Researcher: The target is FliJ, a flagellar export protein from Parvularculaceae. The site is a largely helical surface mixing charged and hydrophobic side chains, and the design is a 72-residue minibinder.

Target sequence: MATPTEQLKELKKIAQIRFDKERHQLTAINEEIARLDQERKALKKQIKDISSGEQASPASLMNAYAYLDALTRKAELLDAERHEAYERTQAQREKIKTALASKIRVDGMDEA

Starting binder: HPILDRIARRIAYLRRARRALAGAYRHLRRTSDPGSPHVRDSLIVLEVAIEILDEIIASLQRRYRREARAAS

This is the structural model for those sequences.
């Protein structure tokens, strides 16, 4: 049978593990956002280069327009994906706040 | 008065902790790459910790005022 002191030590350990788990999940989402930002940056540079490039013929203009349209649509999809990941960071922030508040409460139970 | 003294000491302690966290936040923000996922993660955790301390301090300040009023 665990003593009150041993029970509190175990509660502090559990609260720490829970907090670390939630922080690790936040890191994973932020890594996804960093990857998406790199892809979005590269794509936006590609769009800019095509938009400011010289066009030699009507057929070249039509091909560039079609390609630019495809790139713009891909950029819109990446923007949506980043937005969804950002929403997940906001949800994860609340989970971290709950876990950290619990940890602070457990750490303060020595008052009695 | 012992209840008021205890509340005031707890508020003072939490304000010191808040100051330390705010210092750590400013230091990390000044010295680290904001594009790093680990830096972003740490900054969010520090922001959340400061928010929780501010909420606890505000709650204790309201309790102090209620207890002081009840004692007069």
């Amino acid at each position: 049978m665990a003593t009150p002191t041993e029970q509190l030590k175990e509660l502090k350990k559990i609260a720490q593990i829970r907090f670390d788990k939630e922080r690790h999940q936040l890191t994973a989402i932020n890594e996804e956002i960093a990857r998406l930002d790199q892809e979005r940056k590269a794509l936006k540079k590609q769009i800019k280069d095509i938009s400011s490039g010289e066009q030699a013929s009507p057929a070249s203009l039509m091909n560039a327009y079609a390609y630019l349209d495809a790139l713009t649509r891909k950029a819109e999809l990446l923007d949506a994906e980043r937005h969804e990941a950002y929403e997940r960071t906001q949800a994860q922030r609340e989970k971290i706040k709950t876990a950290l508040a619990s940890k602070i409460r457990v750490d303060g139970m020595d008052e009695a | 008065h012992p209840i008021l003294d205890r509340i005031a000491r707890r508020i003072a302690y939490l304000r010191r902790a808040r100051r330390a966290l705010a210092g750590a936040y400013r230091h990390l923000r000044r010295t680290s790459d904001p594009g790093s996922p680990h830096v972003r993660d740490s900054l969010i955790v520090l922001e959340v910790a400061i928010e929780i301390l501010d909420e606890i301090i505000a709650s204790l300040q309201r309790r102090y005022r209620r207890e002081a009023r009840a004692a007069s």

How do they meet?

Modeller: Mostly through the binder's second helix, which runs across target Phe19 to Asp37 and Arg93 to Ile104. All structures and binding outcomes here are computed predictions, not laboratory measurements. Each variant mutates the binder and is compared with the working design, the best so far.

Researcher: What happens to binding with p.Arg10Trp?

Modeller: It is predicted to weaken. Arg10, in the binder's first helix, forms a salt bridge with target Glu111. Tryptophan lacks that charge, but the variant has no reliable pose, so the cause is uncertain.

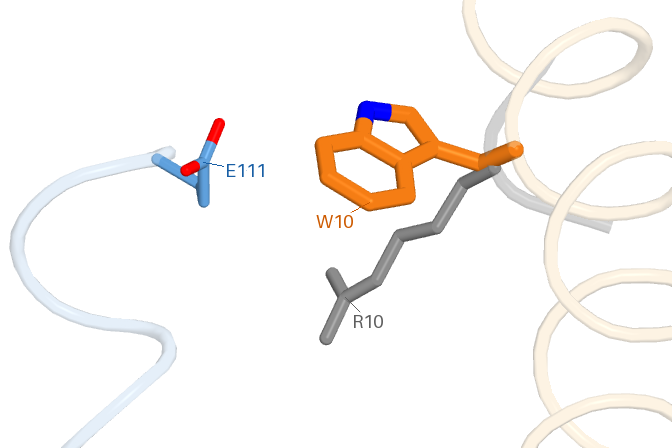
Binder p.Arg10Trp near target Glu111, with the old side chain gray, the new one orange and target residues blue. The close-ups each come from a single predicted structure, whose polar contacts are dashed; only those that persist from model to model count as bonds in the text.

Researcher: Is p.Val45Phe worth pursuing?

Modeller: No, predicted binding is worse. Binder Val45 rests against target Phe19 and Arg23. The variant cannot be placed with confidence; perhaps the ring is too bulky.

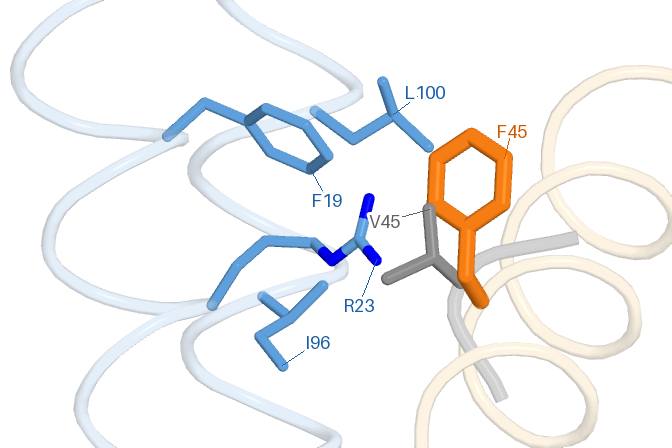
Binder p.Val45Phe with target Phe19, Arg23, Ile96 and Leu100.

Researcher: Would p.Glu51Asp be a step backward?

Modeller: Yes, a large one in the predictions. Binder Glu51 bridges target Arg93 and Lys97. Aspartate keeps the charge but leaves the pose uncertain, suggesting that reach matters.

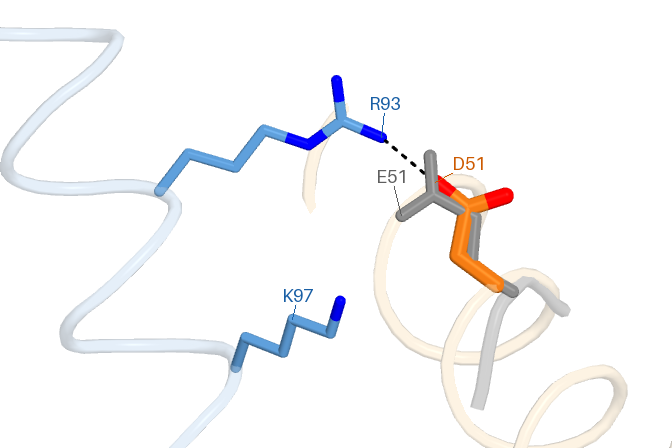
Binder p.Glu51Asp with target Arg93 and Lys97.

Researcher: What does p.Val45Ile do?

Modeller: Predicted binding improves, making this the working design. Isoleucine adds a carbon but meets the same target Phe19 and Arg23, so the contacts don't explain the gain.

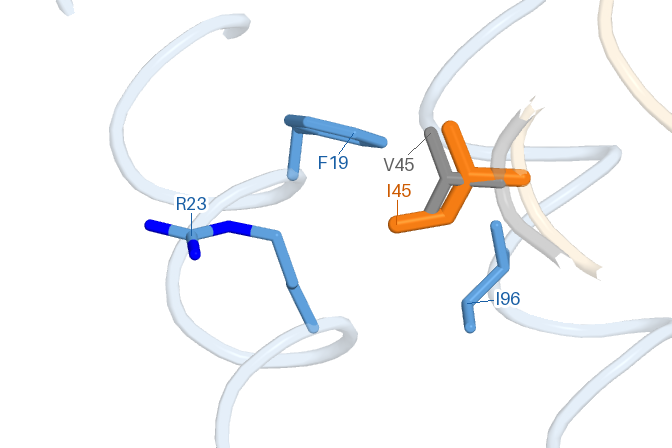
Binder p.Val45Ile with target Phe19, Arg23 and Ile96.

Researcher: Is p.Pro37Leu worth taking further?

Modeller: No, modelled binding is far worse. Binder Pro37 nestles against target Asn30, Glu31 and Ala34. Leucine gives no dependable pose, so proline's compact, rigid ring may matter.

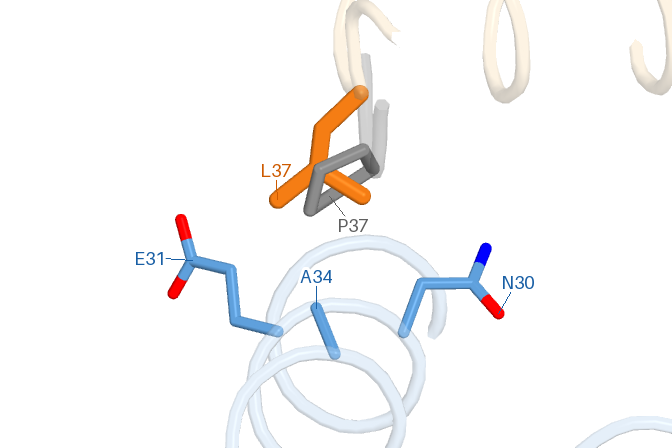
Binder p.Pro37Leu with target Asn30, Glu31 and Ala34.

Researcher: Would p.Asp41Asn/p.Glu47Asp/p.Glu51Phe/p.Ile52Lys set the binder back?

Modeller: Yes, predicted binding worsens greatly, and the pose is unclear. Beforehand, binder Asp41 hydrogen-bonds to target Thr27 and Asn30, both glutamates pair with target Arg93, and binder Ile52 meets target Lys97, Leu100, Ala101 and Ile104. Losing an acid and putting lysine in that greasy patch could both hurt, but neither is isolated here.

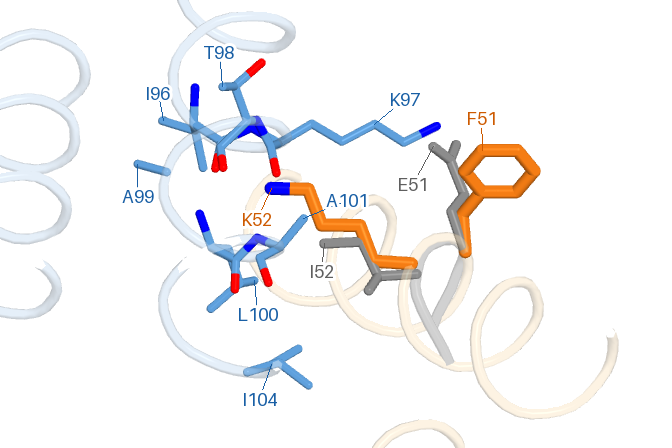
Binder p.Glu51Phe/p.Ile52Lys laid onto the earlier pose, near target Lys97, Leu100, Ala101 and Ile104.

Researcher: What happens with p.Glu51Leu?

Modeller: Computed binding gets much weaker. Leucine only grazes target Arg93, and both salt bridges vanish. Together with the aspartate variant, this suggests the position needs both charge and length.

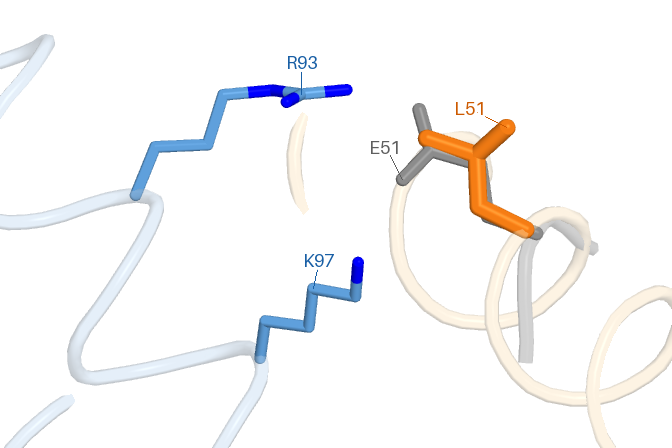
Binder p.Glu51Leu with target Arg93 and Lys97.

Researcher: Is p.Val48Arg worth pursuing?

Modeller: No, it is predicted to bind far worse, without a settled pose. Binder Val48 lies against target Arg93 and Lys97, where a long, positive side chain probably brings crowding and repulsion.

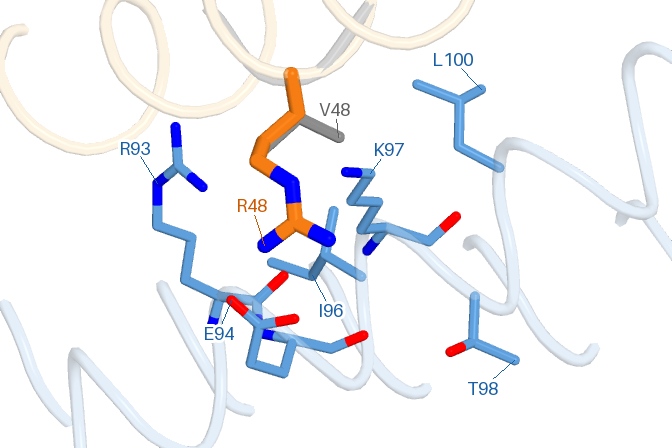
Binder p.Val48Arg laid onto the earlier pose, near target Arg93, Ile96 and Lys97.

Researcher: Would p.Glu55Gln be a step backward?

Modeller: Yes, modelled binding worsens. Binder Glu55 forms a salt bridge with target Lys97, which glutamine merely brushes. Their similar size points to charge as the difference.

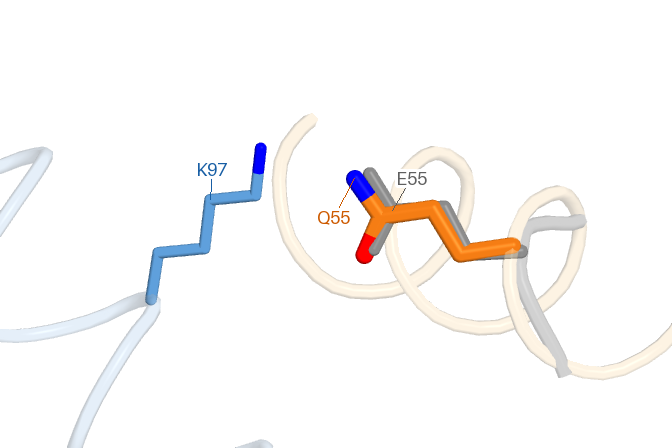
Binder p.Glu55Gln with target Lys97.

Researcher: What if we go with p.Arg10Tyr?

Modeller: Predicted binding is roughly unchanged, so arginine stays. In this working design, neither side chain keeps a steady hold on the target.

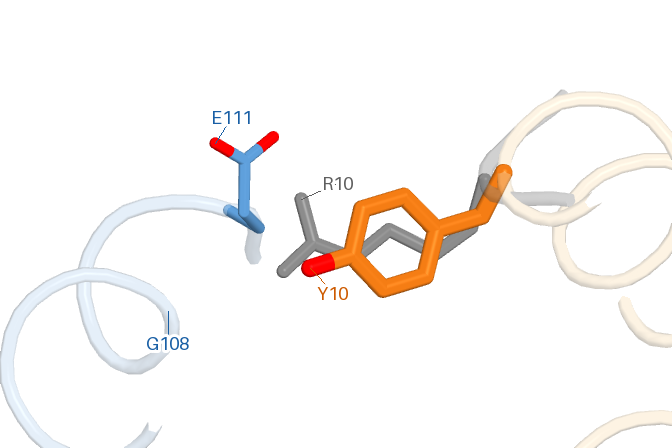
Binder p.Arg10Tyr with target Gly108 and Glu111.

Researcher: Does p.Arg40Phe deserve pursuing?

Modeller: No, computed binding is far worse. Binder Arg40 leans on target Asn30 and pairs with target Asp37, despite the target's positive Arg82 nearby. Phenylalanine leaves the pose in doubt, possibly through lost charge and awkward bulk.

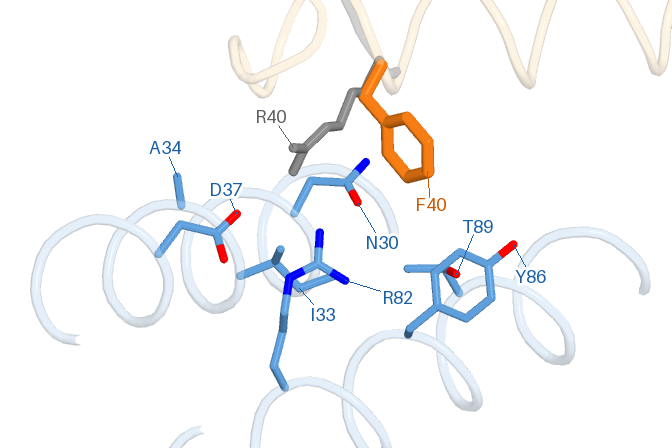
Binder p.Arg40Phe with target Asn30, Asp37 and Arg82.

Researcher: Would p.Ile44Met be a setback?

Modeller: No, a predicted step forward, and it joins the working design. Methionine keeps isoleucine's contacts with target Leu26 and Arg93 and adds target Thr89, plausibly because its flexible chain reaches farther.

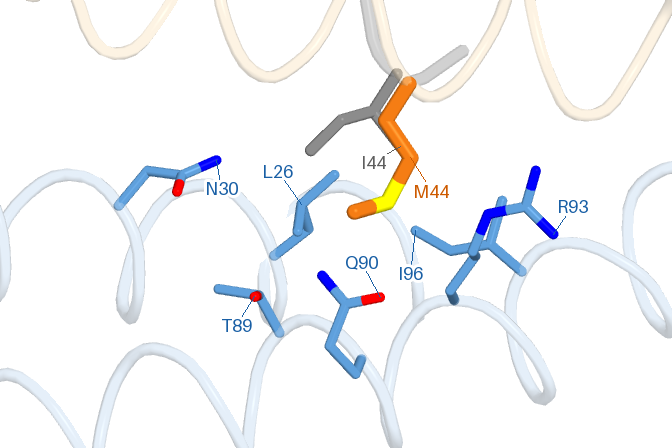
Binder p.Ile44Met with target Leu26, Thr89 and Arg93.

Researcher: How does binding respond to p.Asp41Thr?

Modeller: It improves in the predictions, and threonine is carried forward. Like aspartate, it touches target Leu26 and hydrogen-bonds to target Thr27 and Asn30. A neutral side chain may sit better beside leucine. The gain comes despite binder Glu47 losing its salt bridge to target Arg93.

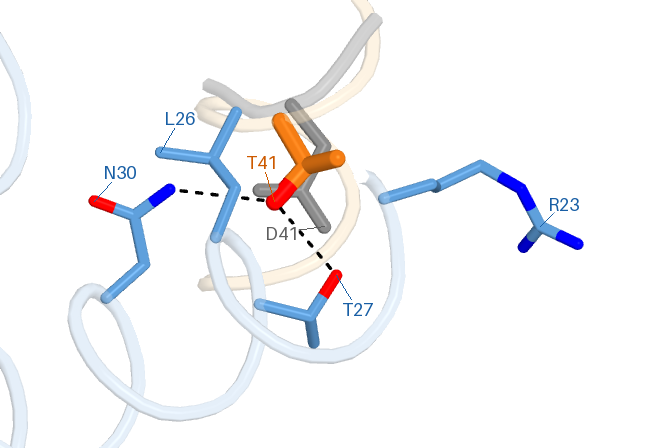
Binder p.Asp41Thr with target Leu26, Thr27 and Asn30.

Researcher: Is p.Arg10Leu/p.His38Asp/p.Ile56Arg/p.Glu67Val worth pursuing?

Modeller: Not for predicted binding, which stays about level. Binder Arg10's bridge to target Glu111, present in this working design, is lost. Binder positions 38 and 56 still only skim target Thr27 and Ile104, respectively, and 67 has no lasting contact either way.

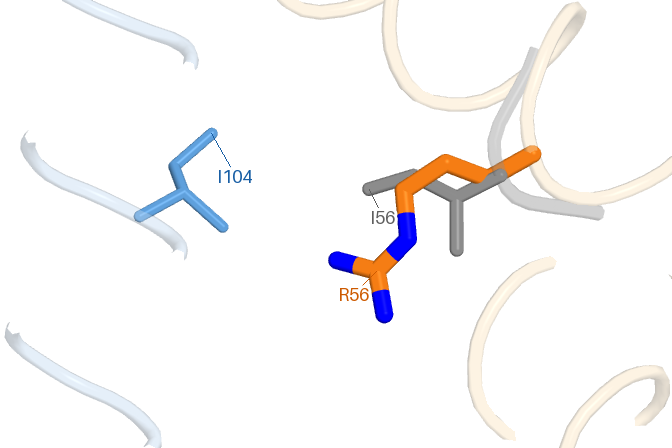
Binder p.Ile56Arg with target Ile104.

Researcher: Would reverting with p.Ile45Val be a step backward?

Modeller: More like standing still, by prediction, so isoleucine stays. Valine keeps target Phe19 but loses target Arg23, and binder Met44 loses target Thr89. Those contacts seem dispensable here.

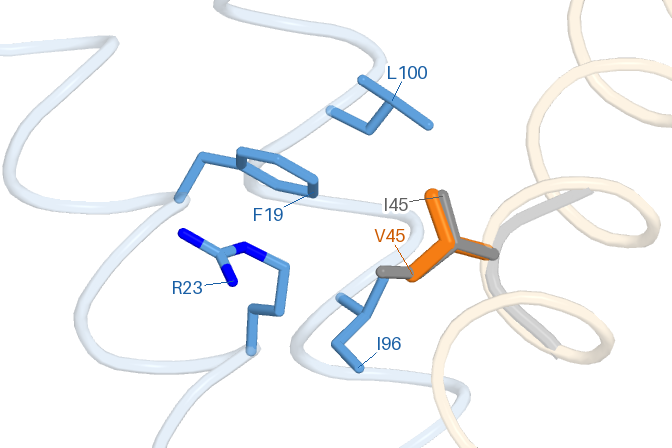
Binder p.Ile45Val with target Phe19 and Arg23.

Researcher: What happens with p.Glu47Ser?

Modeller: Little changes in modelled binding, and it isn't kept. Serine hydrogen-bonds to target Arg93, which glutamate hardly reaches, so an added bond need not bring a gain.

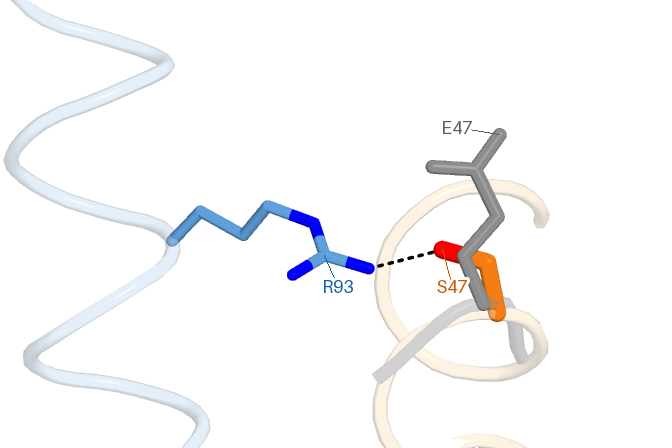
Binder p.Glu47Ser with target Arg93.

Researcher: Is p.Arg10Trp/p.Leu21Ala/p.Ile45Val/p.Ile56Gly worth pursuing?

Modeller: Yes, it is predicted to bind better and becomes the working design. Binder position 10 trades its bridge to target Glu111 for packing against target Arg105, Gly108, Met109 and Ala112. Binder Arg9 now meets target Ala112, and binder Tyr13 hydrogen-bonds to the target backbone at Ile104 and Gly108.

Binder position 21 still has no steady contact, 56 loses its faint one, and the valine reversion shows the same losses as before. Tryptophan's broad ring may help seat the first helix, but alone it worsens the starting design's prediction, so any benefit seems to depend on its surroundings.

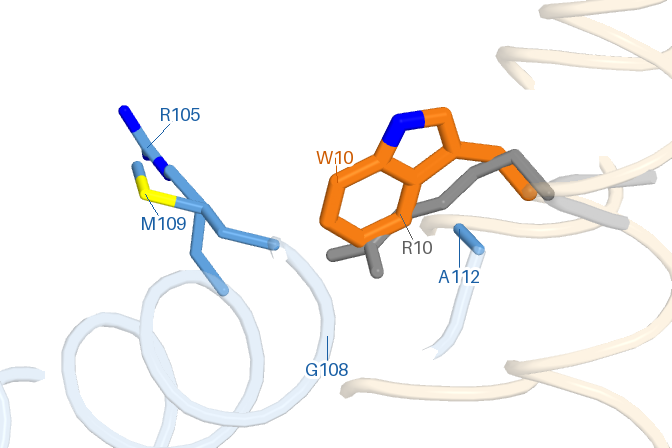
Binder p.Arg10Trp, with the old binder laid onto the new pose, beside target Arg105, Gly108, Met109 and Ala112.

Researcher: Would p.Trp10Met/p.Tyr13Leu/p.Glu47Asp/p.Leu53Ile be a step backward?

Modeller: Yes, expected binding worsens. Binder positions 9, 10 and 13 let go of the target's C-terminal end, and 52 and 53 lose target Ile104. That apparently outweighs gains such as binder Asp47's salt bridge to target Arg93, though no single mutation can be blamed.

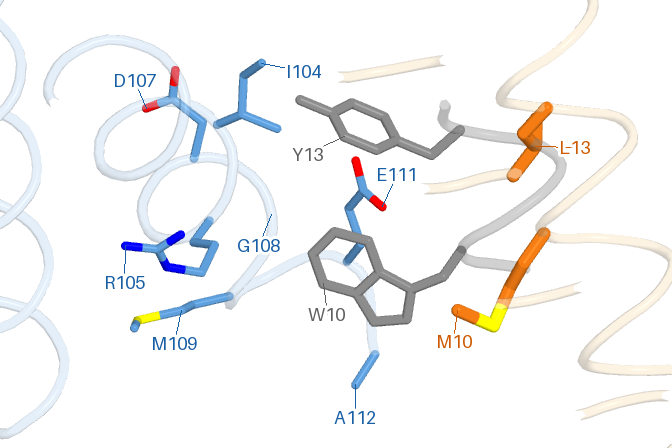
Binder p.Trp10Met/p.Tyr13Leu with target Ile104, Arg105, Gly108 and Ala112.

Researcher: What happens with p.Trp10Ser/p.Arg40Val/p.Glu47Gln/p.Glu55Met?

Modeller: Predicted binding gets weaker. Serine loses tryptophan's packing, and binder Tyr13 loses its bond to target Ile104. Valine keeps target Asn30 but cannot pair with target Asp37, methionine gives up target Lys97, and glutamine remains marginal at target Arg93. Several losses may contribute.

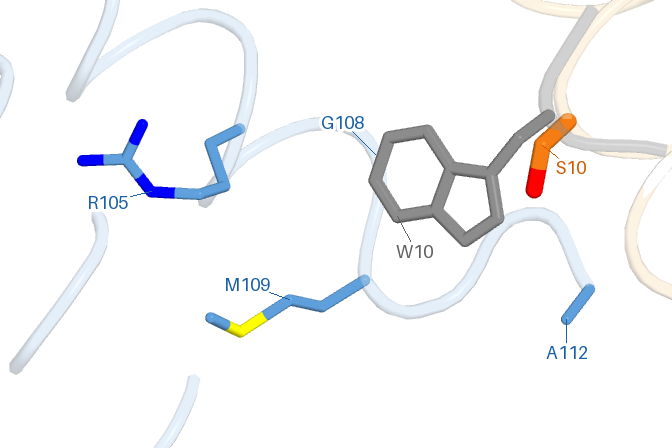
Binder p.Trp10Ser with target Arg105, Gly108, Met109 and Ala112.

Researcher: Which design is best overall?

Modeller: The one carrying p.Arg10Trp/p.Leu21Ala/p.Asp41Thr/p.Ile44Met/p.Ile56Gly, with binder position 45 back at valine. Its predicted binding is far better than the start's, and its interface is modelled confidently.

Final binder: HPILDRIARWIAYLRRARRAAAGAYRHLRRTSDPGSPHVRTSLMVLEVAIEILDEGIASLQRRYRREARAAS

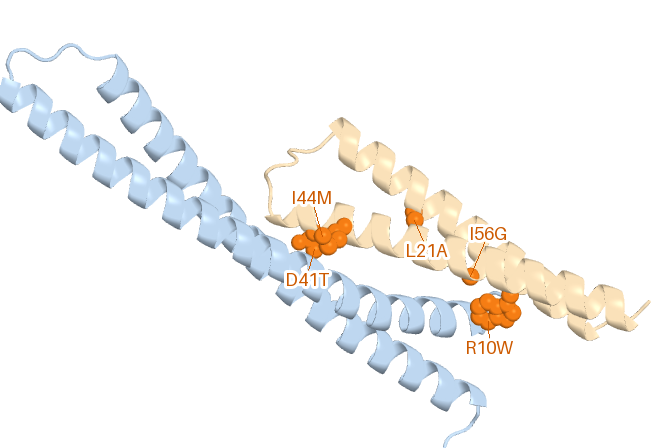
The final complex, with the target pale blue, the binder pale orange and side chains that differ from the start as orange spheres.

Researcher: What does this target want from a binder?

Modeller: The predictions favor a second helix with matched charges: binder Glu51 and Glu55 facing the target's Arg93 and Lys97 patch, and binder Arg40 facing target Asp37. Around them, they favor close packing by binder Pro37, Met44, Val48 and Ile52, valine or isoleucine at 45, and hydrogen-bonding threonine at 41. In the final design's setting, they also favor aromatic binder Trp10 and Tyr13 against the target's C-terminal end.

They disfavor shortening binder Glu51, removing the charge at binder positions 40, 51 or 55, and placing leucine at 37, phenylalanine at 45 or arginine at 48.